# Tuning a helical minibinder against a CheW-like domain

A tryptophan projects from a strand of the CheW-like domain-containing protein of Halomonas, offering its broad indole ring to a partner. Here that partner is a 69-residue minibinder with two helices.

Target sequence: MATVALVAFEVGSTPYALDARFVHTMAHTPNVSRQIRANALLMAPAVGRLPSHWLTLKDAHGAWQLGVAGNVHLTTLAATQLHPLPPLLKARTHPALCGIGWREDQTPCLLLDGAKLAYPEALTWLSSSDLTAEP

Starting binder sequence: HLSKAERKKQRKMNKFLIKPFTQYADDKYKINMLLLKHNGEPTEENKQKVLKEYKENKAAVAEFAAESQ

In silico complex, binder last:
């Protein structure tokens, strides 16, 4: 059976998952300057929690780190449990959102394509900001 | 033609999607307005461009919700 190992986390109340093969390390503290909180990357407000884990990813410019709050866990879905995003929604969201993961007895999650996740070089001030916490 | 079980599953998935995509549209609007202020280009033209994107994003979610009937 074809399966995918996923790193699962929440941003606000929304569950996301990312193929674990794109996550090179996880740590409780960041160690590179190219770092950003997941809420800022995904254009979501901060939830008043500091990141509990920093995921190390790579893009064309090298390593970067994504800060996630709350619990981070590994899970496995079968390929048949992965669904495409509806086209109307896909055209109007972050380019790295690629699908929906759904195990029937659980809440679905939004799937991120690790090959399309990149550090937002032009928006580096978002990496140090709490701006999404302001009204 | 979808079976009864397949329609129920599709409705549940569609219901799941509406909230996070609505929130994304709303939050992106707020952040993009802050980006205009931060970058020093909060012209009326740039504000209207951000508002237009917001309205289009909200309309897409509304259209998806209507099609999901």
């Amino acid at each position: 059976m074809a399966t995918v190992a996923l790193v699962a986390f929440e941003v606000g109340s929304t569950p996301y998952a990312l193929d674990a093969r794109f996550v090179h390390t996880m740590a409780h503290t960041p160690n590179v300057s190219r770092q950003i909180r997941a809420n800022a990357l995904l254009m979501a407000p901060a939830v008043g929690r500091l990141p509990s884990h920093w995921l190390t990813l790579k893009d064309a410019h090298g390593a970067w780190q994504l800060g996630v709050a709350g619990n981070v866990h590994l899970t496995t879905l079968a390929a048949t449990q992965l669904h495409p995003l509806p086209p109307l929604l896909k055209a109007r969201t972050h380019p790295a959102l690629c699908g929906i993961g759904w195990r029937e007895d659980q809440t679905p999650c939004l799937l991120l394509d690790g090959a399309k996740l990149a550090y937002p070089e032009a928006l580096t001030w978002l990496s140090s900001s709490d701006l999404t916490a302001e009204p | 033609h979808l079976s009864k079980a397949e329609r129920k599953k599709q409705r549940k998935m569609n219901k799941f999607l509406i909230k996070p995509f609505t929130q994304y549209a709303d939050d992106k609007y707020k952040i993009n307005m802050l980006l205009l202020k931060h970058n020093g280009e909060p012209t009326e033209e740039n504000k209207q461009k951000v508002l237009k994107e917001y309205k289009e994003n909200k309309a897409a979610v509304a259209e998806f919700a209507a099609e999901s009937q």

Binder helix 1 runs from this tryptophan, target W102, past the target's M43–P45 loop to another, W125. Helix 2 lies against target P86, L88, L89 and R92. All structures and outcomes below come from computation, and none has been checked in the laboratory. Each mutant is built on and compared with the reference, the best design so far, which is initially the starting binder.

## 1. F16I

The substitution F16I is predicted to be damaging. On helix 1, the phenylalanine spreads over target P15 and the strand from T107 to L110, whereas isoleucine reaches only W102 and P108. A short, branched side chain probably cannot cover the surface that the ring does.

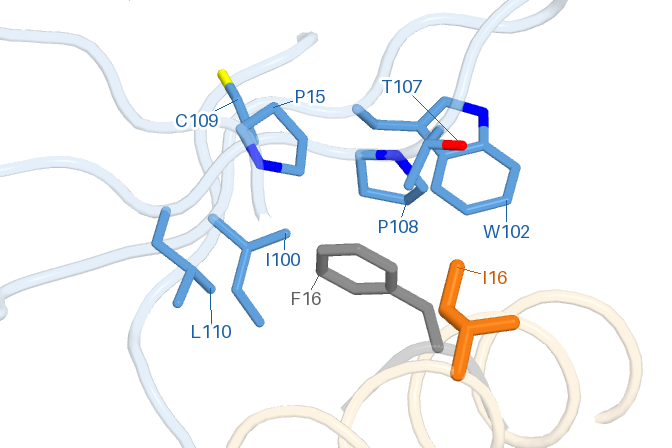
F16I, with the old side chain in gray, the new one in orange and target residues, including P15, W102 and T107–L110, in blue. The close-ups each come from a single predicted structure, whose polar contacts are dashed; the text follows the consensus of the predictions, so the two can differ.

## 2. L17F

At the next position, L17F is predicted to be severely damaging. The leucine nestles among target P86, L89 and I100, but the mutant cannot be placed reliably on the target. This hydrophobic recess may be too small for an aromatic ring.

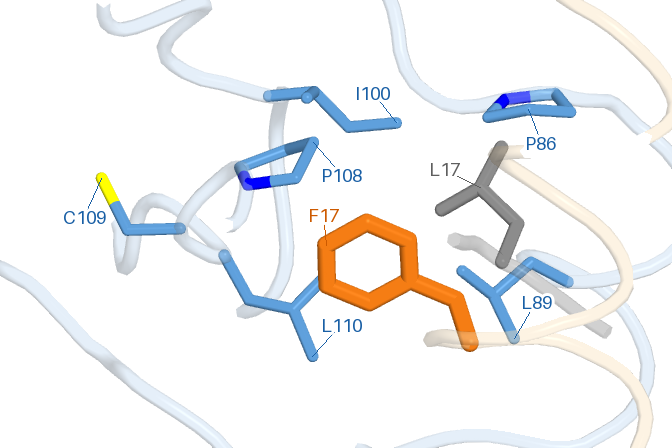
L17F among target P86, L89, I100 and L110.

## 3. H38Y

H38Y is expected to be highly damaging. The histidine, at the far end of helix 1, rests against target W125. With tyrosine, no dependable binding mode emerges; the longer ring may fit poorly there, although there are no new contacts to confirm this.

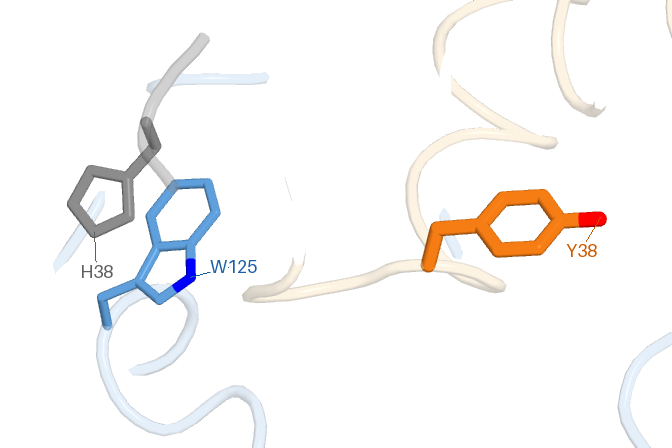
H38Y beside target W125, with the mutant overlaid on the reference pose.

## 4. Q23Y/E67W

Together, Q23Y/E67W are predicted to be severely damaging. Binder Q23 on helix 1 only grazes target T14, as E67 on helix 2 grazes target L88. With large aromatics at both polar edge positions, the arrangement of the complex becomes uncertain, and neither substitution can be singled out.

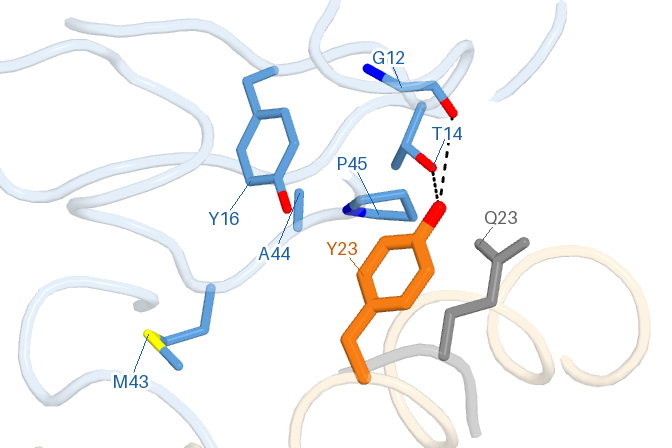
Q23Y near target T14, Y16 and M43–P45.

## 5. H38Y/N57Y

The prediction for H38Y/N57Y is strongly damaging. In the reference, binder H38 meets target W125 and binder N57, on helix 2, meets target R92. The mutant has no trustworthy placement. Because H38Y alone has the same effect, little is learned about N57Y.

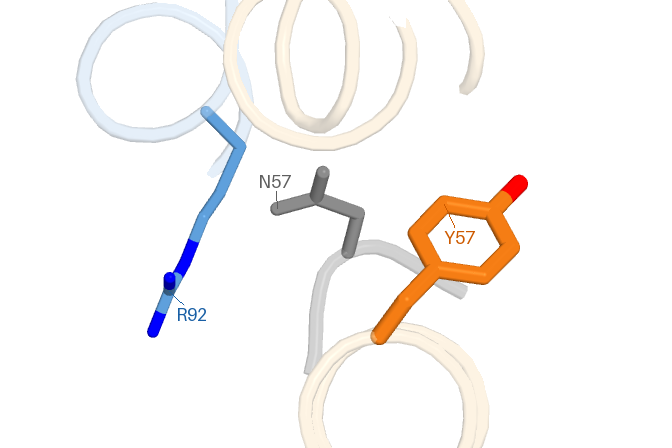
N57Y beside target R92, with the mutant superimposed on the reference pose.

## 6. Q23L

Q23L is predicted to be highly damaging. Glutamine makes only glancing contact with target T14, yet the leucine mutant finds no convincing position on the target. This edge site may prefer a polar side chain, but the contacts do not explain so large an effect.

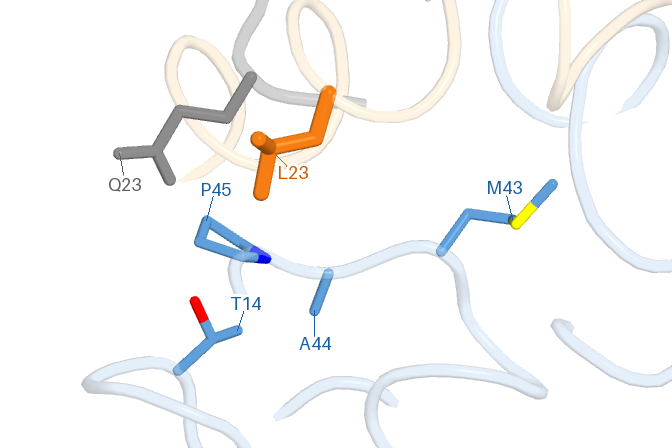
Q23L near target T14 and M43–P45.

## 7. D27Q/L35E

The helix 1 pair D27Q/L35E is predicted to be strongly advantageous, and this mutant becomes the reference. Where D27 lies against target A44 and P45, Q27 contacts M43 and hydrogen-bonds to the backbone of L131. Binder E35 keeps the leucine's contact with target W125 but gives up L123.

Elsewhere, binder I31 and L34 reach target L126, and binder K19 hydrogen-bonds to target S13. The hydrogen bond from binder Y24 to the target H94 backbone is lost, as is the salt bridge from binder E56 to target R92. A longer, neutral amide plausibly suits the nonpolar loop better than aspartate does, although the two substitutions are not separated here.

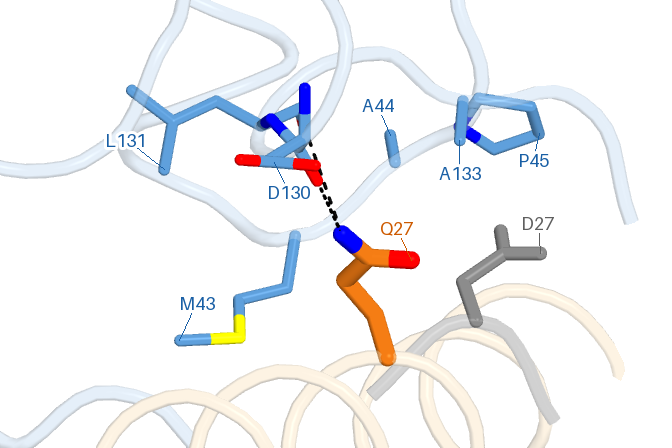
D27Q with target M43–P45, D130 and L131.

## 8. I31L/E56F

I31L/E56F is predicted to be tolerated, with no clear gain, so the reference stands. At binder position 31, leucine keeps target M43 and exchanges L126 for L123 and L131, apparently an even hydrophobic trade. On helix 2, F56 only brushes target R92, just as the glutamate does.

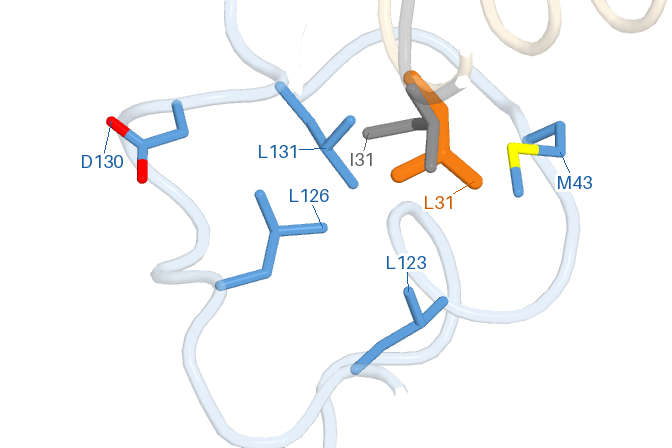
I31L among target M43, L123, L126 and L131.

## 9. P20A

P20A is predicted to be advantageous and is carried forward with D27Q/L35E. Proline sits against target T14 and L110, which alanine scarcely reaches, so closer local contact is an unlikely cause. Proline lacks a backbone amide hydrogen and distorts helices; alanine may let helix 1 settle more favorably.

Consistent with such a shift, binder K12 gains a hydrogen bond to the target Q106 backbone, binder F16 reaches target T14, and binder F21 trades target L97 for L85. Binder K19 loses its bond to target S13, and binder Y24 its contact with target R92.

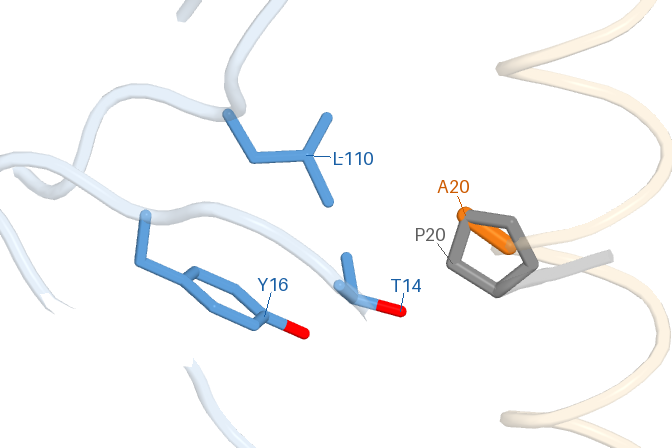
P20A beside target T14, Y16 and L110.

## 10. E53M

On helix 2, E53M is expected to be neutral and is not retained. Neither glutamate nor methionine makes lasting contact with the target, which probably explains the indifference.

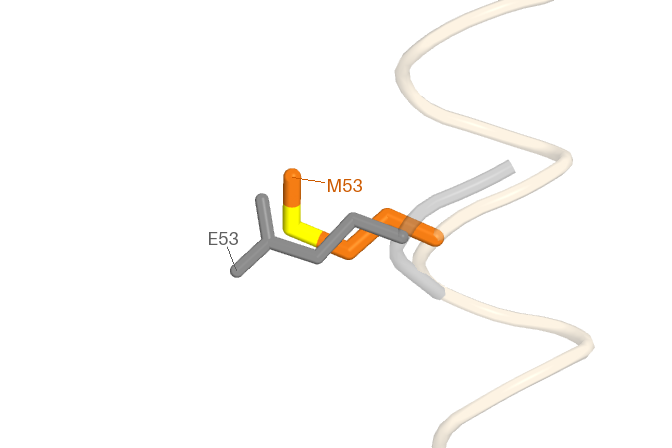
E53M, with no target residue near enough to be drawn.

## 11. Q23Y

On its own, Q23Y is predicted to be damaging. Both side chains contact target P45, but in the mutant binder Q27 loses that proline and binder L34 loses target D130. The bulky ring may disturb how the helix sits farther along.

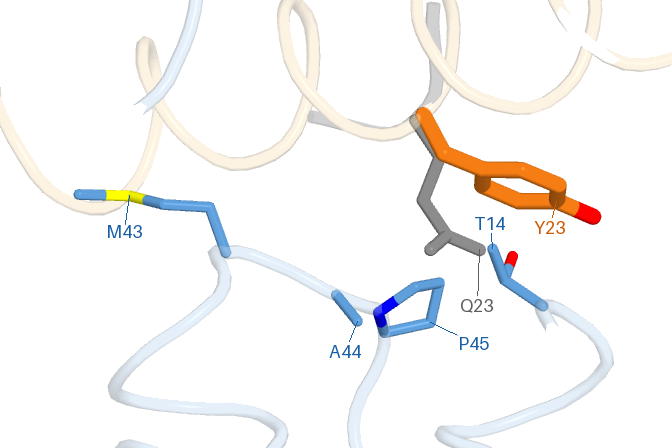
Q23Y alongside target T14 and M43–P45.

## 12. E35F/H38Y

A severely damaging effect is predicted for E35F/H38Y. Both original residues lean on target W125, and with two larger rings in their place the binder has no well-defined orientation. H38Y could account for this, given its earlier result, so the effect of E35F remains unknown.

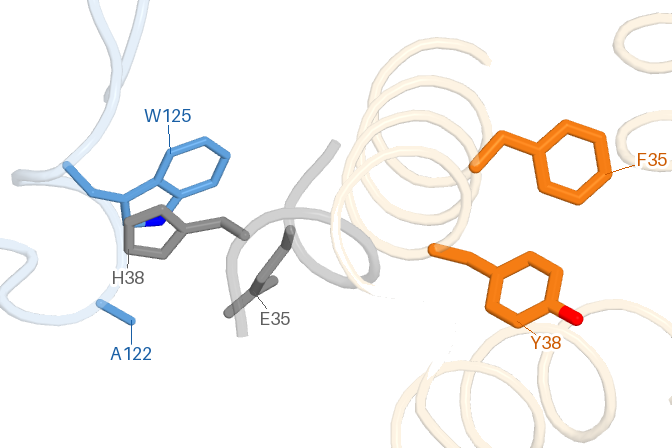
E35F/H38Y near target A122 and W125, with the mutant overlaid on the reference pose.

## 13. L17A

L17A is predicted to be tolerated, leaving the reference unchanged. Alanine loses target P86 and only skims L89 and I100. Meanwhile binder F16 reaches target I100 and binder V61 reaches target L89, which may compensate. Position 17 seems to accept a loss of volume more readily than a gain.

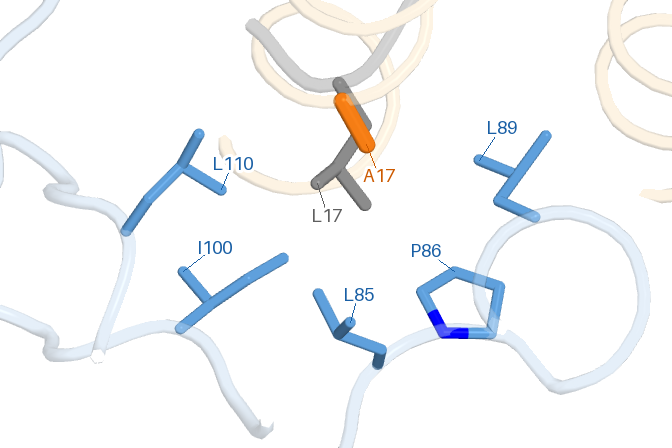
L17A among target L85, P86, L89 and I100.

## 14. E56Y

Essentially no change is predicted for E56Y, and it is not kept. In the current reference, binder E56 again forms a salt bridge with target R92, whereas tyrosine makes only slight contact. That ion pair appears to contribute little, as is common when water competes for the charges.

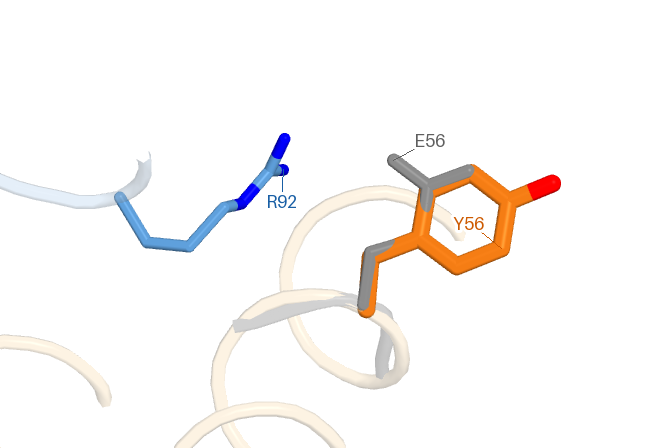
E56Y beside target R92.

## 15. Q27V/N57D

The double mutant Q27V/N57D is predicted to be tolerated but does not displace the reference. Valine keeps target M43 and A44 while losing P45, and binder I31 gains target L131. At position 57, aspartate turns a simple contact with target R92 into a salt bridge. The substitutions may each be neutral, or their effects may cancel.

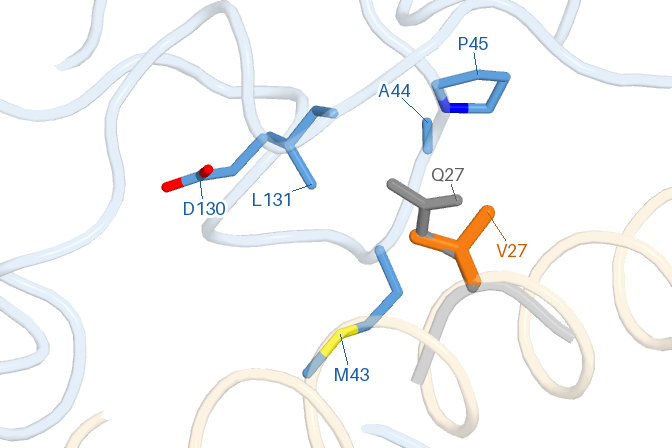
Q27V with target M43–P45, D130 and L131.

## 16. Q27I

Q27I is expected to be damaging. Like glutamine, isoleucine contacts target M43, A44 and P45, so the local contacts offer no explanation. Binder I31 gains target L131, while distant binder K12 loses its hydrogen bond to the target Q106 backbone, perhaps reflecting a small shift of the helix.

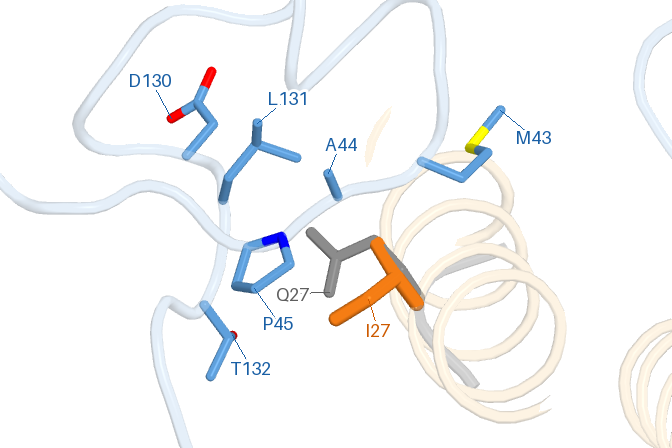
Q27I with target M43–P45 and D130–T132.

## 17. L17P/K19E

L17P/K19E is predicted to be strongly damaging. Proline retains target I100 but loses P86 and L89, and binder F16 gains target I100. Position 19 has no persistent partner before or after. Since alanine is tolerated at 17, disruption of the helix is a likelier cause than lost bulk, though the charge reversal at 19 may contribute.

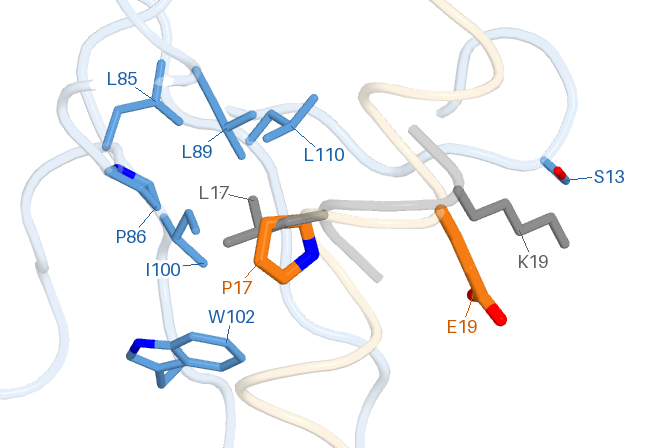
L17P/K19E with target S13, P86, L89 and I100.

## 18. K12T/N57R

The prediction for K12T/N57R is neutral, and the reference is kept. Threonine stays against target W102 but lacks the lysine's hydrogen bond to the Q106 backbone. Where binder N57 rests on target R92, arginine hydrogen-bonds to that residue's backbone. Binder I31 also gains target L131 as binder Y24 loses target L42, so gains and losses may balance.

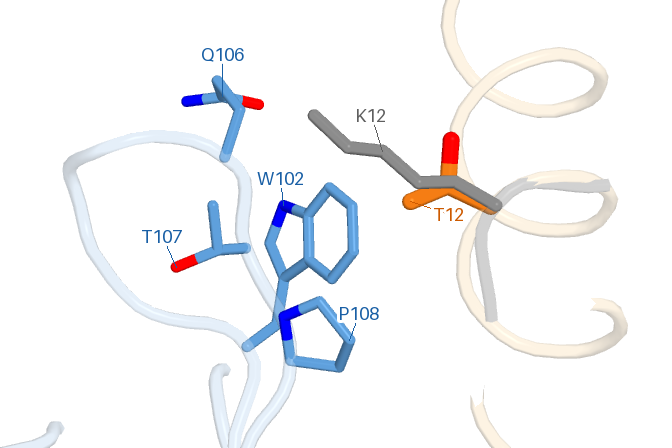
K12T near target W102 and Q106–P108.

## 19. Q23E/E35L

Q23E/E35L is predicted to be tolerated, without improving on the reference. Binder E23 gives up target P45 for light contact with S13, T14 and M43, and binder K19 regains its bond to target S13. Leucine at 35 meets target W125, as glutamate does. This reversion hints that D27Q matters more than L35E in their shared gain, although Q23E clouds the comparison.

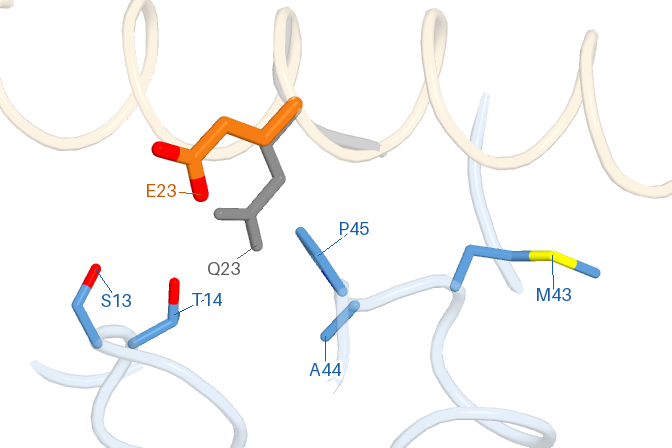
Q23E near target S13, T14 and M43–P45.

## The final design and what the target favors

The best design carries P20A/D27Q/L35E, a combination predicted to be strongly advantageous over the start, and its interface is modelled with confidence.

Final binder sequence: HLSKAERKKQRKMNKFLIKAFTQYADQKYKINMLELKHNGEPTEENKQKVLKEYKENKAAVAEFAAESQ

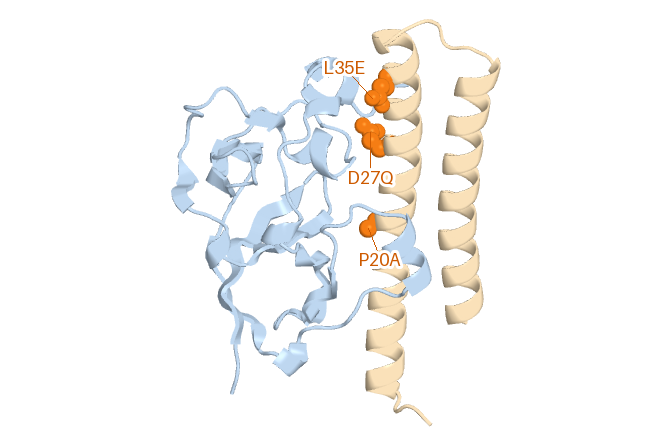
The final complex, with the target in pale blue, the binder in pale orange and the side chains of P20A/D27Q/L35E as orange spheres.

The predictions favor a long helix with a largely hydrophobic face. Binder M13 lies against target I100 and W102, F16 covers the P108–L110 strand, and L17 and F21 meet the patch around target L89. Binder Y24 and I31 flank target M43, with Y24 also hydrogen-bonding to the target H94 backbone, while binder L34, E35 and H38 gather at target W125. From helix 2, F64 adds contact with target P86 and L89. The roles of M13, F21, Y24, L34 and F64 are inferred from contacts alone.

Among the binder positions varied, the models prefer phenylalanine to isoleucine at 16, leucine or alanine at 17, helix-forming alanine at 20, a polar residue at 23 and histidine at 38. Glutamine suits 27, with valine accepted alongside N57D, and 35 appears to take either glutamate or leucine. Positions 56 and 57, facing target R92, are comparatively permissive, and a salt bridge there brings no clear predicted benefit.

The changes to avoid, on these predictions, are proline in the middle of helix 1, phenylalanine at 17, leucine or tyrosine at 23, isoleucine at 27 and tyrosine at 38. Although much of this site is hydrophobic, no mutant that adds aromatic bulk is predicted to bind it better.